# Substitutions in a minibinder against a MarR family regulator

Target, a MarR family DNA-binding transcriptional regulator from Actinomycetota: MSNVGERALVHEWQHLSARHATVSGALEGELHRLHGIGVNEFEALERLACEGEGKCRGAELSDAVHLSQSAVSRLVARLEREGLVMRAMCEADRRGIFVKLTEEGRELYLAAKPTHRRVLAETLGDNEFCGCD

Starting minibinder: SSNAGLSPEERKARELALEYLRATRFVRQEVEALKKAGGDPEGIRKIQEAMAEGVLEMRKLKKKYSQDPKKLRKELEKLRKKVLKKYREVKAQ

Predicted starting complex, target first:
Amino acid sequence: MSNVGERALVHEWQHLSARHATVSGALEGELHRLHGIGVNEFEALERLACEGEGKCRGAELSDAVHLSQSAVSRLVARLEREGLVMRAMCEADRRGIFVKLTEEGRELYLAAKPTHRRVLAETLGDNEFCGCD
Amino acid sequence: SSNAGLSPEERKARELALEYLRATRFVRQEVEALKKAGGDPEGIRKIQEAMAEGVLEMRKLKKKYSQDPKKLRKELEKLRKKVLKKYREVKAQ
Repeated sequence: MSNVGERALVHEWQHLSARHATVSGALEGELHRLHGIGVNEFEALERLACEGEGKCRGAELSDAVHLSQSAVSRLVARLEREGLVMRAMCEADRRGIFVKLTEEGRELYLAAKPTHRRVLAETLGDNEFCGCD
Repeated sequence: SSNAGLSPEERKARELALEYLRATRFVRQEVEALKKAGGDPEGIRKIQEAMAEGVLEMRKLKKKYSQDPKKLRKELEKLRKKVLKKYREVKAQ
């Protein structure tokens, strides 16, 4: 790979990383300010809200929020303490626990969703990001 | 389960929070209807922000008054009236 090709790949990576950091920071700021939750909490609630029965296995949730199983376990514990989710054991399937959305958790997700989408539109829809160094 | 560590007061606080959410749910439903009908985007945003602040404040009040459901009820009633007033103001425009 030529030095020109290598610099192009490094530049592309740096641009992607900077854009991700900007969008993620804006999401964290607005979600915390308006709803008292972060991006990981929002993504977990959204995945649960989109499941037909409002419940999801831990591994499925881990994949959806891009966290390790241990980090997801701590996230779920926090959400459960706040009354936004609950844990359940499925009697028909002993291979794992299920996480289920509570009524309060569903209402919080529905209130936060417009904020999340607005921030995405304001950040990902703004082509002026490509001017940063 | 979820009630296993809760005092009677804390269980009442949880029920009052659910009552608040149910009492204001129609506003969220009205906002979705306005969006589908092409309603004023800024008015819709103002109601959405009022609803979001309401849910956040309800959760703060629930924590603050978890041992005092009588005070919690009074504060949630004030909050519900504030949200409904904002909705009516925007709807009237």

The site centers on a target helix bearing acidic E103, E104 and E107, with E82 and nonpolar L110 and P114 nearby. All structures and outcomes here are computed, not measured.

Each mutant is compared with the reference, the best design so far, and its substitutions are kept only where stated. Substituted residues are always the binder's.

## K62->R

Q: K62, on the binder's second helix, forms a salt bridge with target E104. What does arginine do here?

A: It is predicted to be highly advantageous and joins the reference. R62 keeps the bridge and adds a hydrogen bond to the backbone of target E82, probably because its broad guanidinium group can reach both.

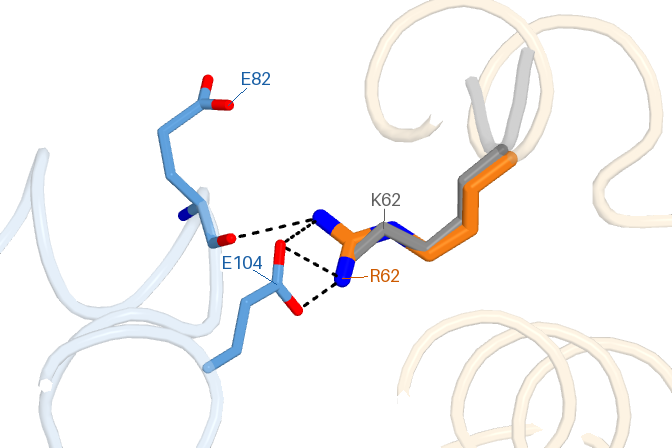
K62->R near target E82 and E104, with the old side chain gray, the new one orange and target residues blue. Dashes in these pictures mark polar contacts in a single prediction; the description keeps to bonds found in a majority of the models.

## V31->A

Q: V31, on the first helix, has no lasting target contact. Can it be smaller?

A: The prediction is severe damage. No reliable binding arrangement emerges. Contacts do not explain this, though valine may support the binder's fold.

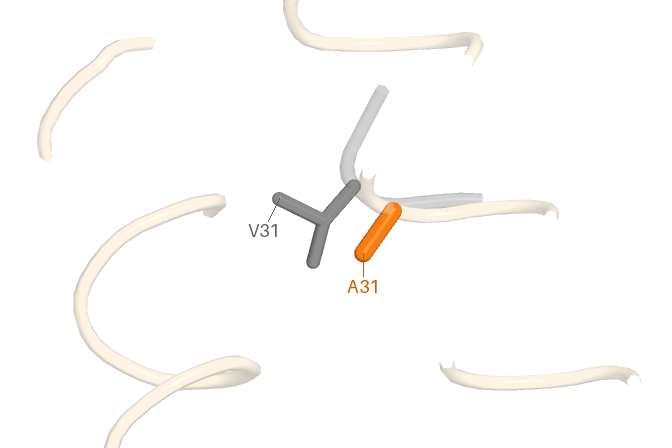
V31->A, with no target residue close enough to draw.

## E49->A

Q: E49, on the second helix, grazes target R118. How does alanine fare?

A: Alanine is predicted to be very damaging. The binder's placement becomes uncertain, perhaps because even a loose attraction to R118 matters.

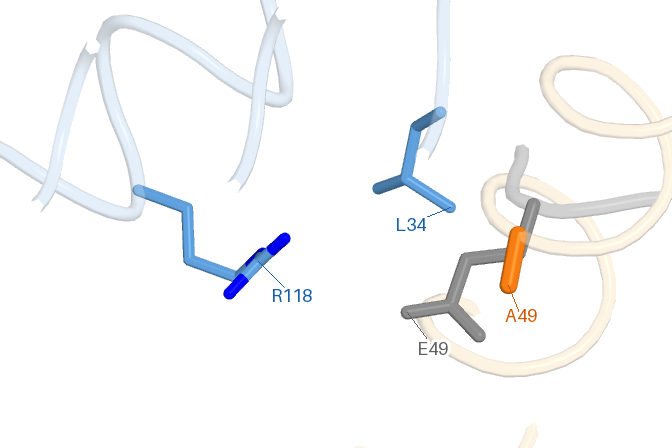
E49->A near target L34 and R118.

## A52->T and R59->H

Q: On the second helix, A52 brushes target L34 and H35, while R59 bridges to E82 and E104 and rests against L84. What if both change?

A: Heavy damage is predicted, with no dependable complex. Histidine probably cannot sustain the bridges, and threonine may crowd the interface, but their effects are not separated.

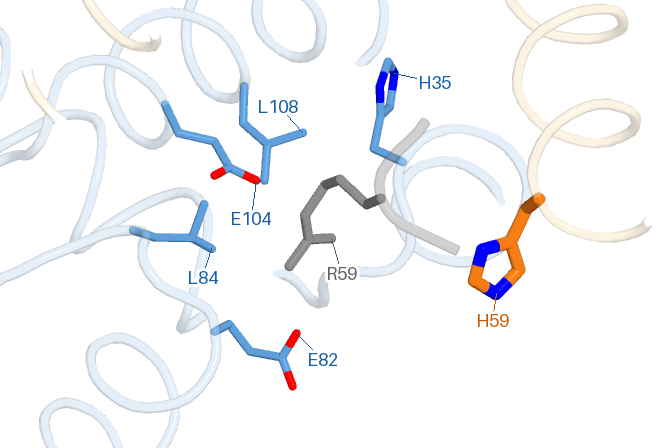
R59->H overlaid on the reference pose, with target H35, E82, L84, E104 and L108.

## L21->Y

Q: L21, on the first helix, lies against target E104 and E107. Does tyrosine suit this spot?

A: It is predicted to be strongly damaging. Y21 touches the same residues, but binder Q48 leaves target P114 and binder R59 loses its E104 bridge. The ring may disturb how the second helix sits.

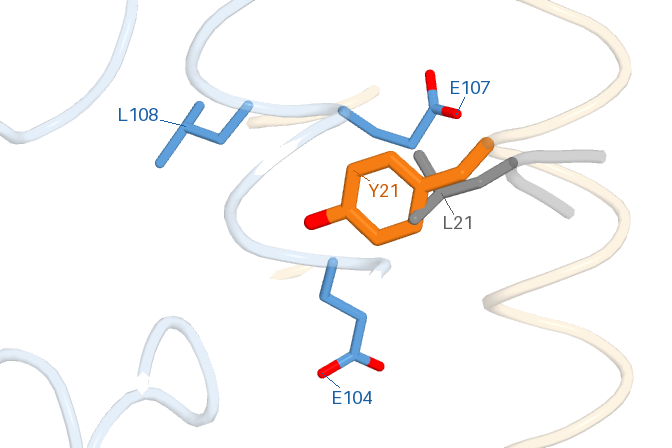
L21->Y near target E104, E107 and L108.

## E49->K

Q: E49 sits just within reach of target R118. What follows from reversing its charge?

A: The reversal is very damaging in the prediction. K49 makes no stable target contact, although binder L56 settles against target L34. Repulsion from R118 is a plausible cause.

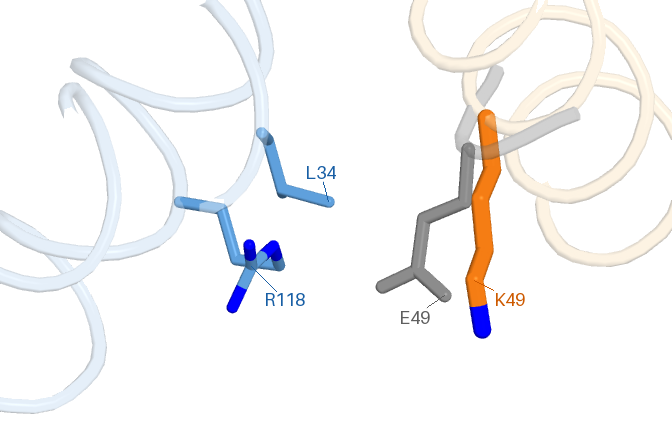
E49->K near target L34 and R118.

## R22->Y and R28->L

Q: On the first helix, R22 pairs with target E103, while R28 pairs with E107 and leans on L110. Can uncharged residues serve?

A: Together they are predicted to be severely damaging. The binder finds no convincing position, likely because two salt bridges disappear at once.

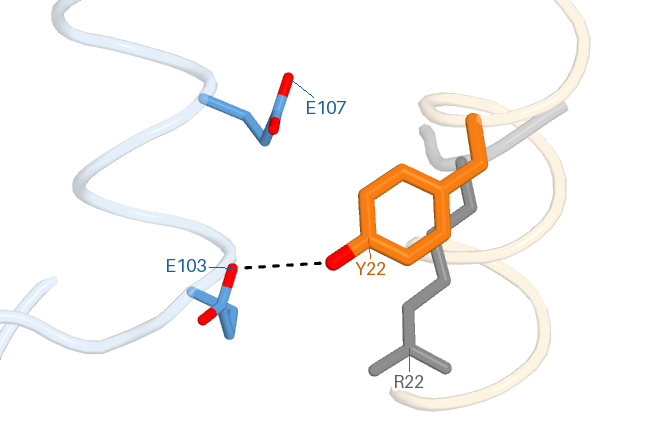
R22->Y near target E103 and E107.

## L56->N

Q: L56, on the second helix, skims target R33, L34, H35 and G36. How does a polar amide compare?

A: Asparagine is predicted to be damaging, though less so than the preceding failures. It retains faint contact with L34 and H35, and presumably suits nonpolar L34 less well.

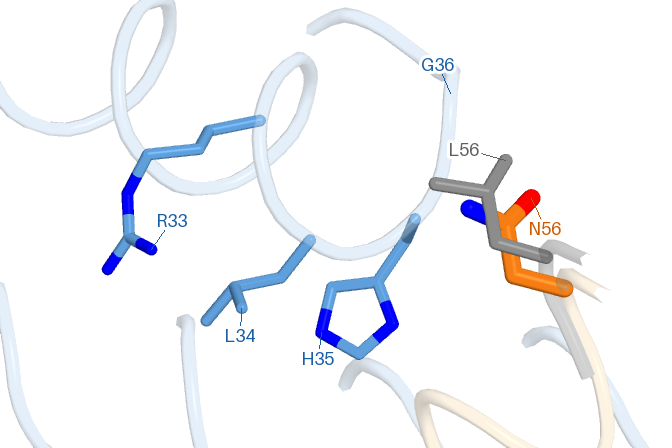
L56->N near target R33, L34, H35 and G36.

## E49->S and L56->I

Q: E49 lightly contacts target R118, as L56 does the stretch from R33 to G36. What do serine and isoleucine bring?

A: Major damage is predicted, and the docking is unresolved. Charge loss could suffice, as E49->A suggests, though isoleucine's branching may contribute.

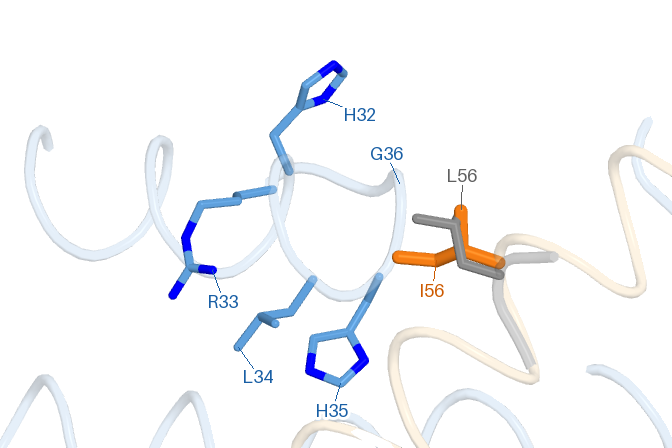
L56->I overlaid on the reference pose, with target H32 through G36.

## R28->M

Q: R28 bridges to target E107 and lies against L110. Can methionine, long but neutral, stand in?

A: This mutant is predicted to be highly damaging. The binder shifts, and M28 only grazes target H35 and A111. Binder R14 and R22 gain bridges to E104 and E107 respectively, but the binder-to-target pairs R25–E103, R59–E104 and Q48–P114 are lost. R28's charge seems to help align the interface.

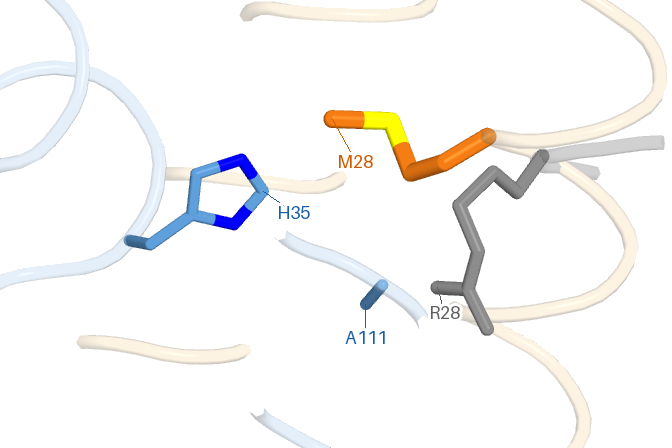
R28->M with the old binder overlaid on the new pose, near target H35 and A111.

## L56->A

Q: L56 loosely meets target R33 through G36. Is a methyl group enough?

A: The trimming is predicted to do substantial damage. A56 just reaches L34, although binder R25 and R59 gain packing against target E107 and L108 respectively. Leucine's bulk may help cover this patch.

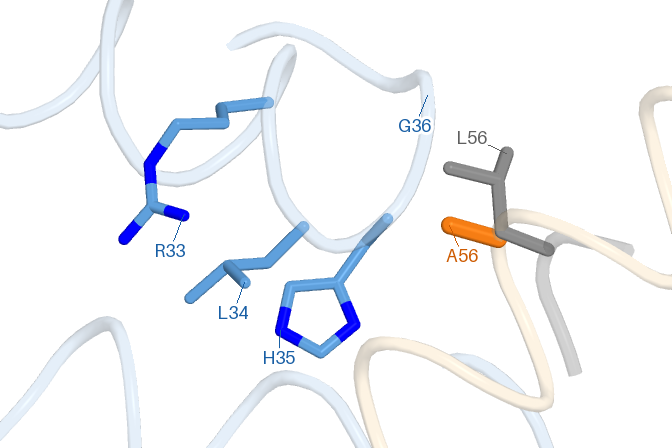
L56->A near target R33, L34, H35 and G36.

## L21->F and Q48->I

Q: L21 rests on target E104 and E107, and second-helix Q48 on P114. What happens with phenylalanine and isoleucine?

A: The pair is predicted to be very damaging. No trustworthy complex results. A ring at 21 may fit poorly, as with tyrosine, but neither substitution is tested alone.

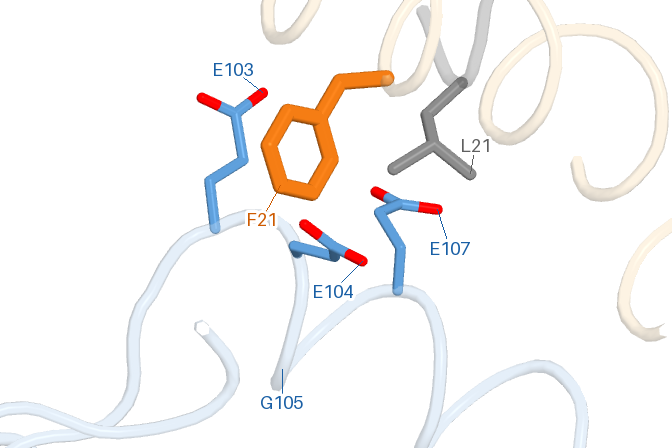
L21->F overlaid on the reference pose, with target E103, E104, G105 and E107.

## Q48->W

Q: Q48 sits against target P114. How does tryptophan do there?

A: Severe damage is the predicted result, with the binding mode left undefined. Aromatic rings often stack well on proline, but this one may be too large for the space.

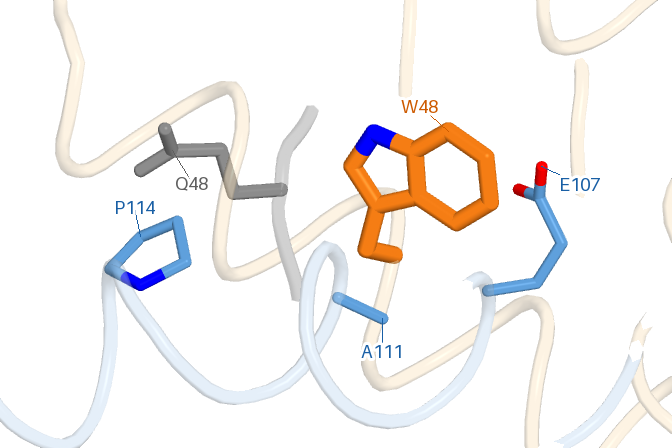
Q48->W overlaid on the reference pose, with target E107, A111 and P114.

## L18->V and M58->R

Q: First-helix L18 nestles against target E103, and second-helix M58 brushes E104. What comes of shortening one and charging the other?

A: The combination is predicted to be strongly damaging. The binder has no clear placement. Valine may lose packing or weaken the helix, while arginine may crowd its basic neighbors.

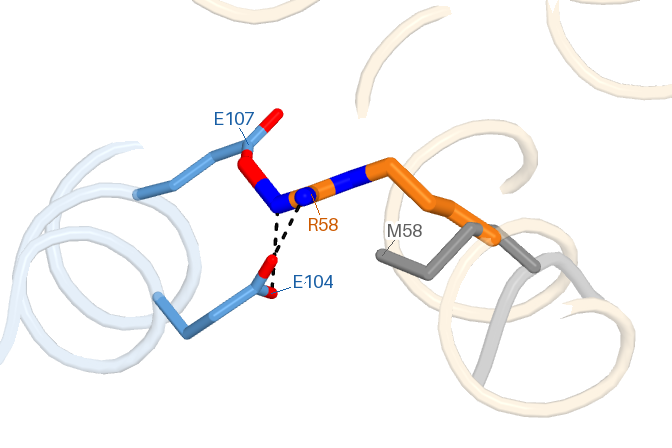
M58->R near target E104 and E107.

## R62->E

Q: R62 bonds to the backbone of target E82 and bridges to E104. What does an acid do here?

A: Glutamate is predicted to be deeply damaging, leaving no credible docking. It cannot donate the hydrogen bond and probably repels both target glutamates.

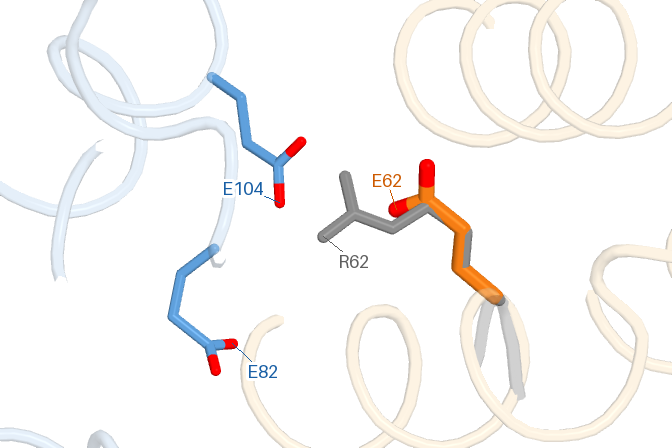
R62->E overlaid on the reference pose, with target E82 and E104.

## R14->F and E49->D

Q: First-helix R14 skims target G83, and E49 skims R118. How do a ring and a shorter acid fare?

A: Predicted damage is large, and the complex is uncertain. Phenylalanine removes a positive charge near an acidic surface, and aspartate may fall short of R118. Either could be responsible.

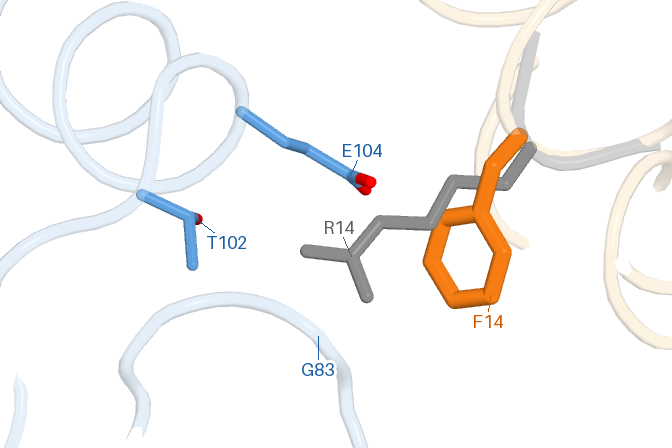
R14->F overlaid on the reference pose, with target G83, T102 and E104.

## R25->H

Q: R25, on the first helix, bridges to both target E103 and E107. Can histidine take over?

A: It is predicted to be very damaging. H25 offers only a hydrogen bond to E107. Being shorter and mostly neutral, it probably cannot engage both acids.

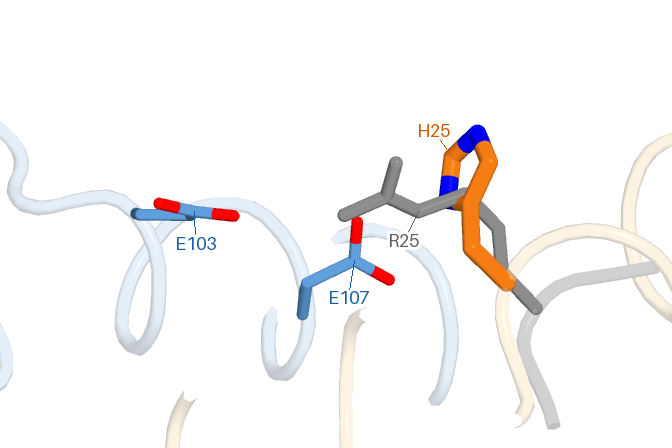
R25->H near target E103 and E107.

## Q29->E and M51->Y

Q: Neither first-helix Q29 nor second-helix M51 consistently touches the target. What does replacing both do?

A: The pair is predicted to be highly advantageous, and both enter the reference. Y51 hydrogen-bonds to target E107 and packs against A111, while E29 makes no lasting contact. Binder R14 gains a hydrogen bond to the backbone of target R81, and binder L56 settles onto L34. Tyrosine's ring and hydroxyl plausibly suit this mixed surface, but a contribution from E29 cannot be excluded.

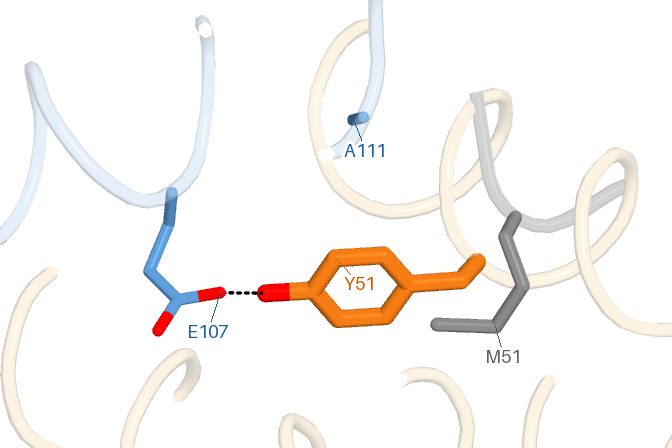
M51->Y near target E107 and A111.

## The resulting design and what the target wants

The best design carries Q29->E, M51->Y and K62->R, together predicted to be far more advantageous than the start: SSNAGLSPEERKARELALEYLRATRFVREEVEALKKAGGDPEGIRKIQEAYAEGVLEMRKLRKKYSQDPKKLRKELEKLRKKVLKKYREVKAQ

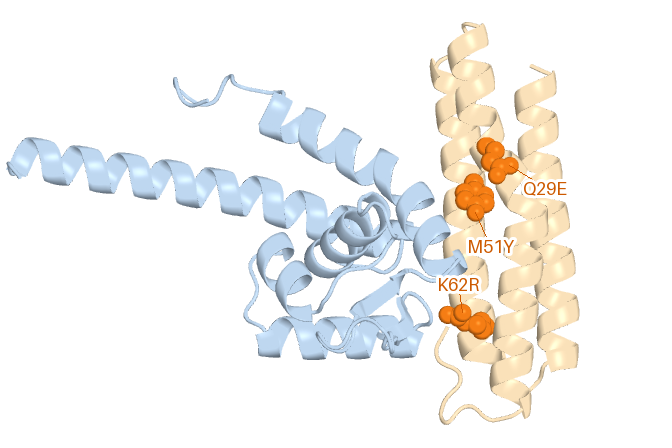
The final complex, target pale blue and binder pale orange, with side chains that differ from the start as orange spheres.

The predictions favor long, positive side chains facing the target's glutamates. Binder R22, R25 and R28 engage target E103 and E107, while binder R59, R62 and K63 cover target E82 and E104. At 62, arginine is preferred to lysine and also reaches the target backbone.

Around these charges, they favor closely fitted packing: binder L18 and L21 along the acidic helix, Q48 on target P114, V55 on target L108, and L56 on target L34 and H35. Tyrosine at 51, tested only alongside E29, adds both packing and a hydrogen bond.

They disfavor neutralizing or reversing the interface arginines, placing aromatic rings at 21 or 48, and making 56 small or polar. Binder V31 and E49 are also best retained, since little contact with the target does not mean a position is free to change.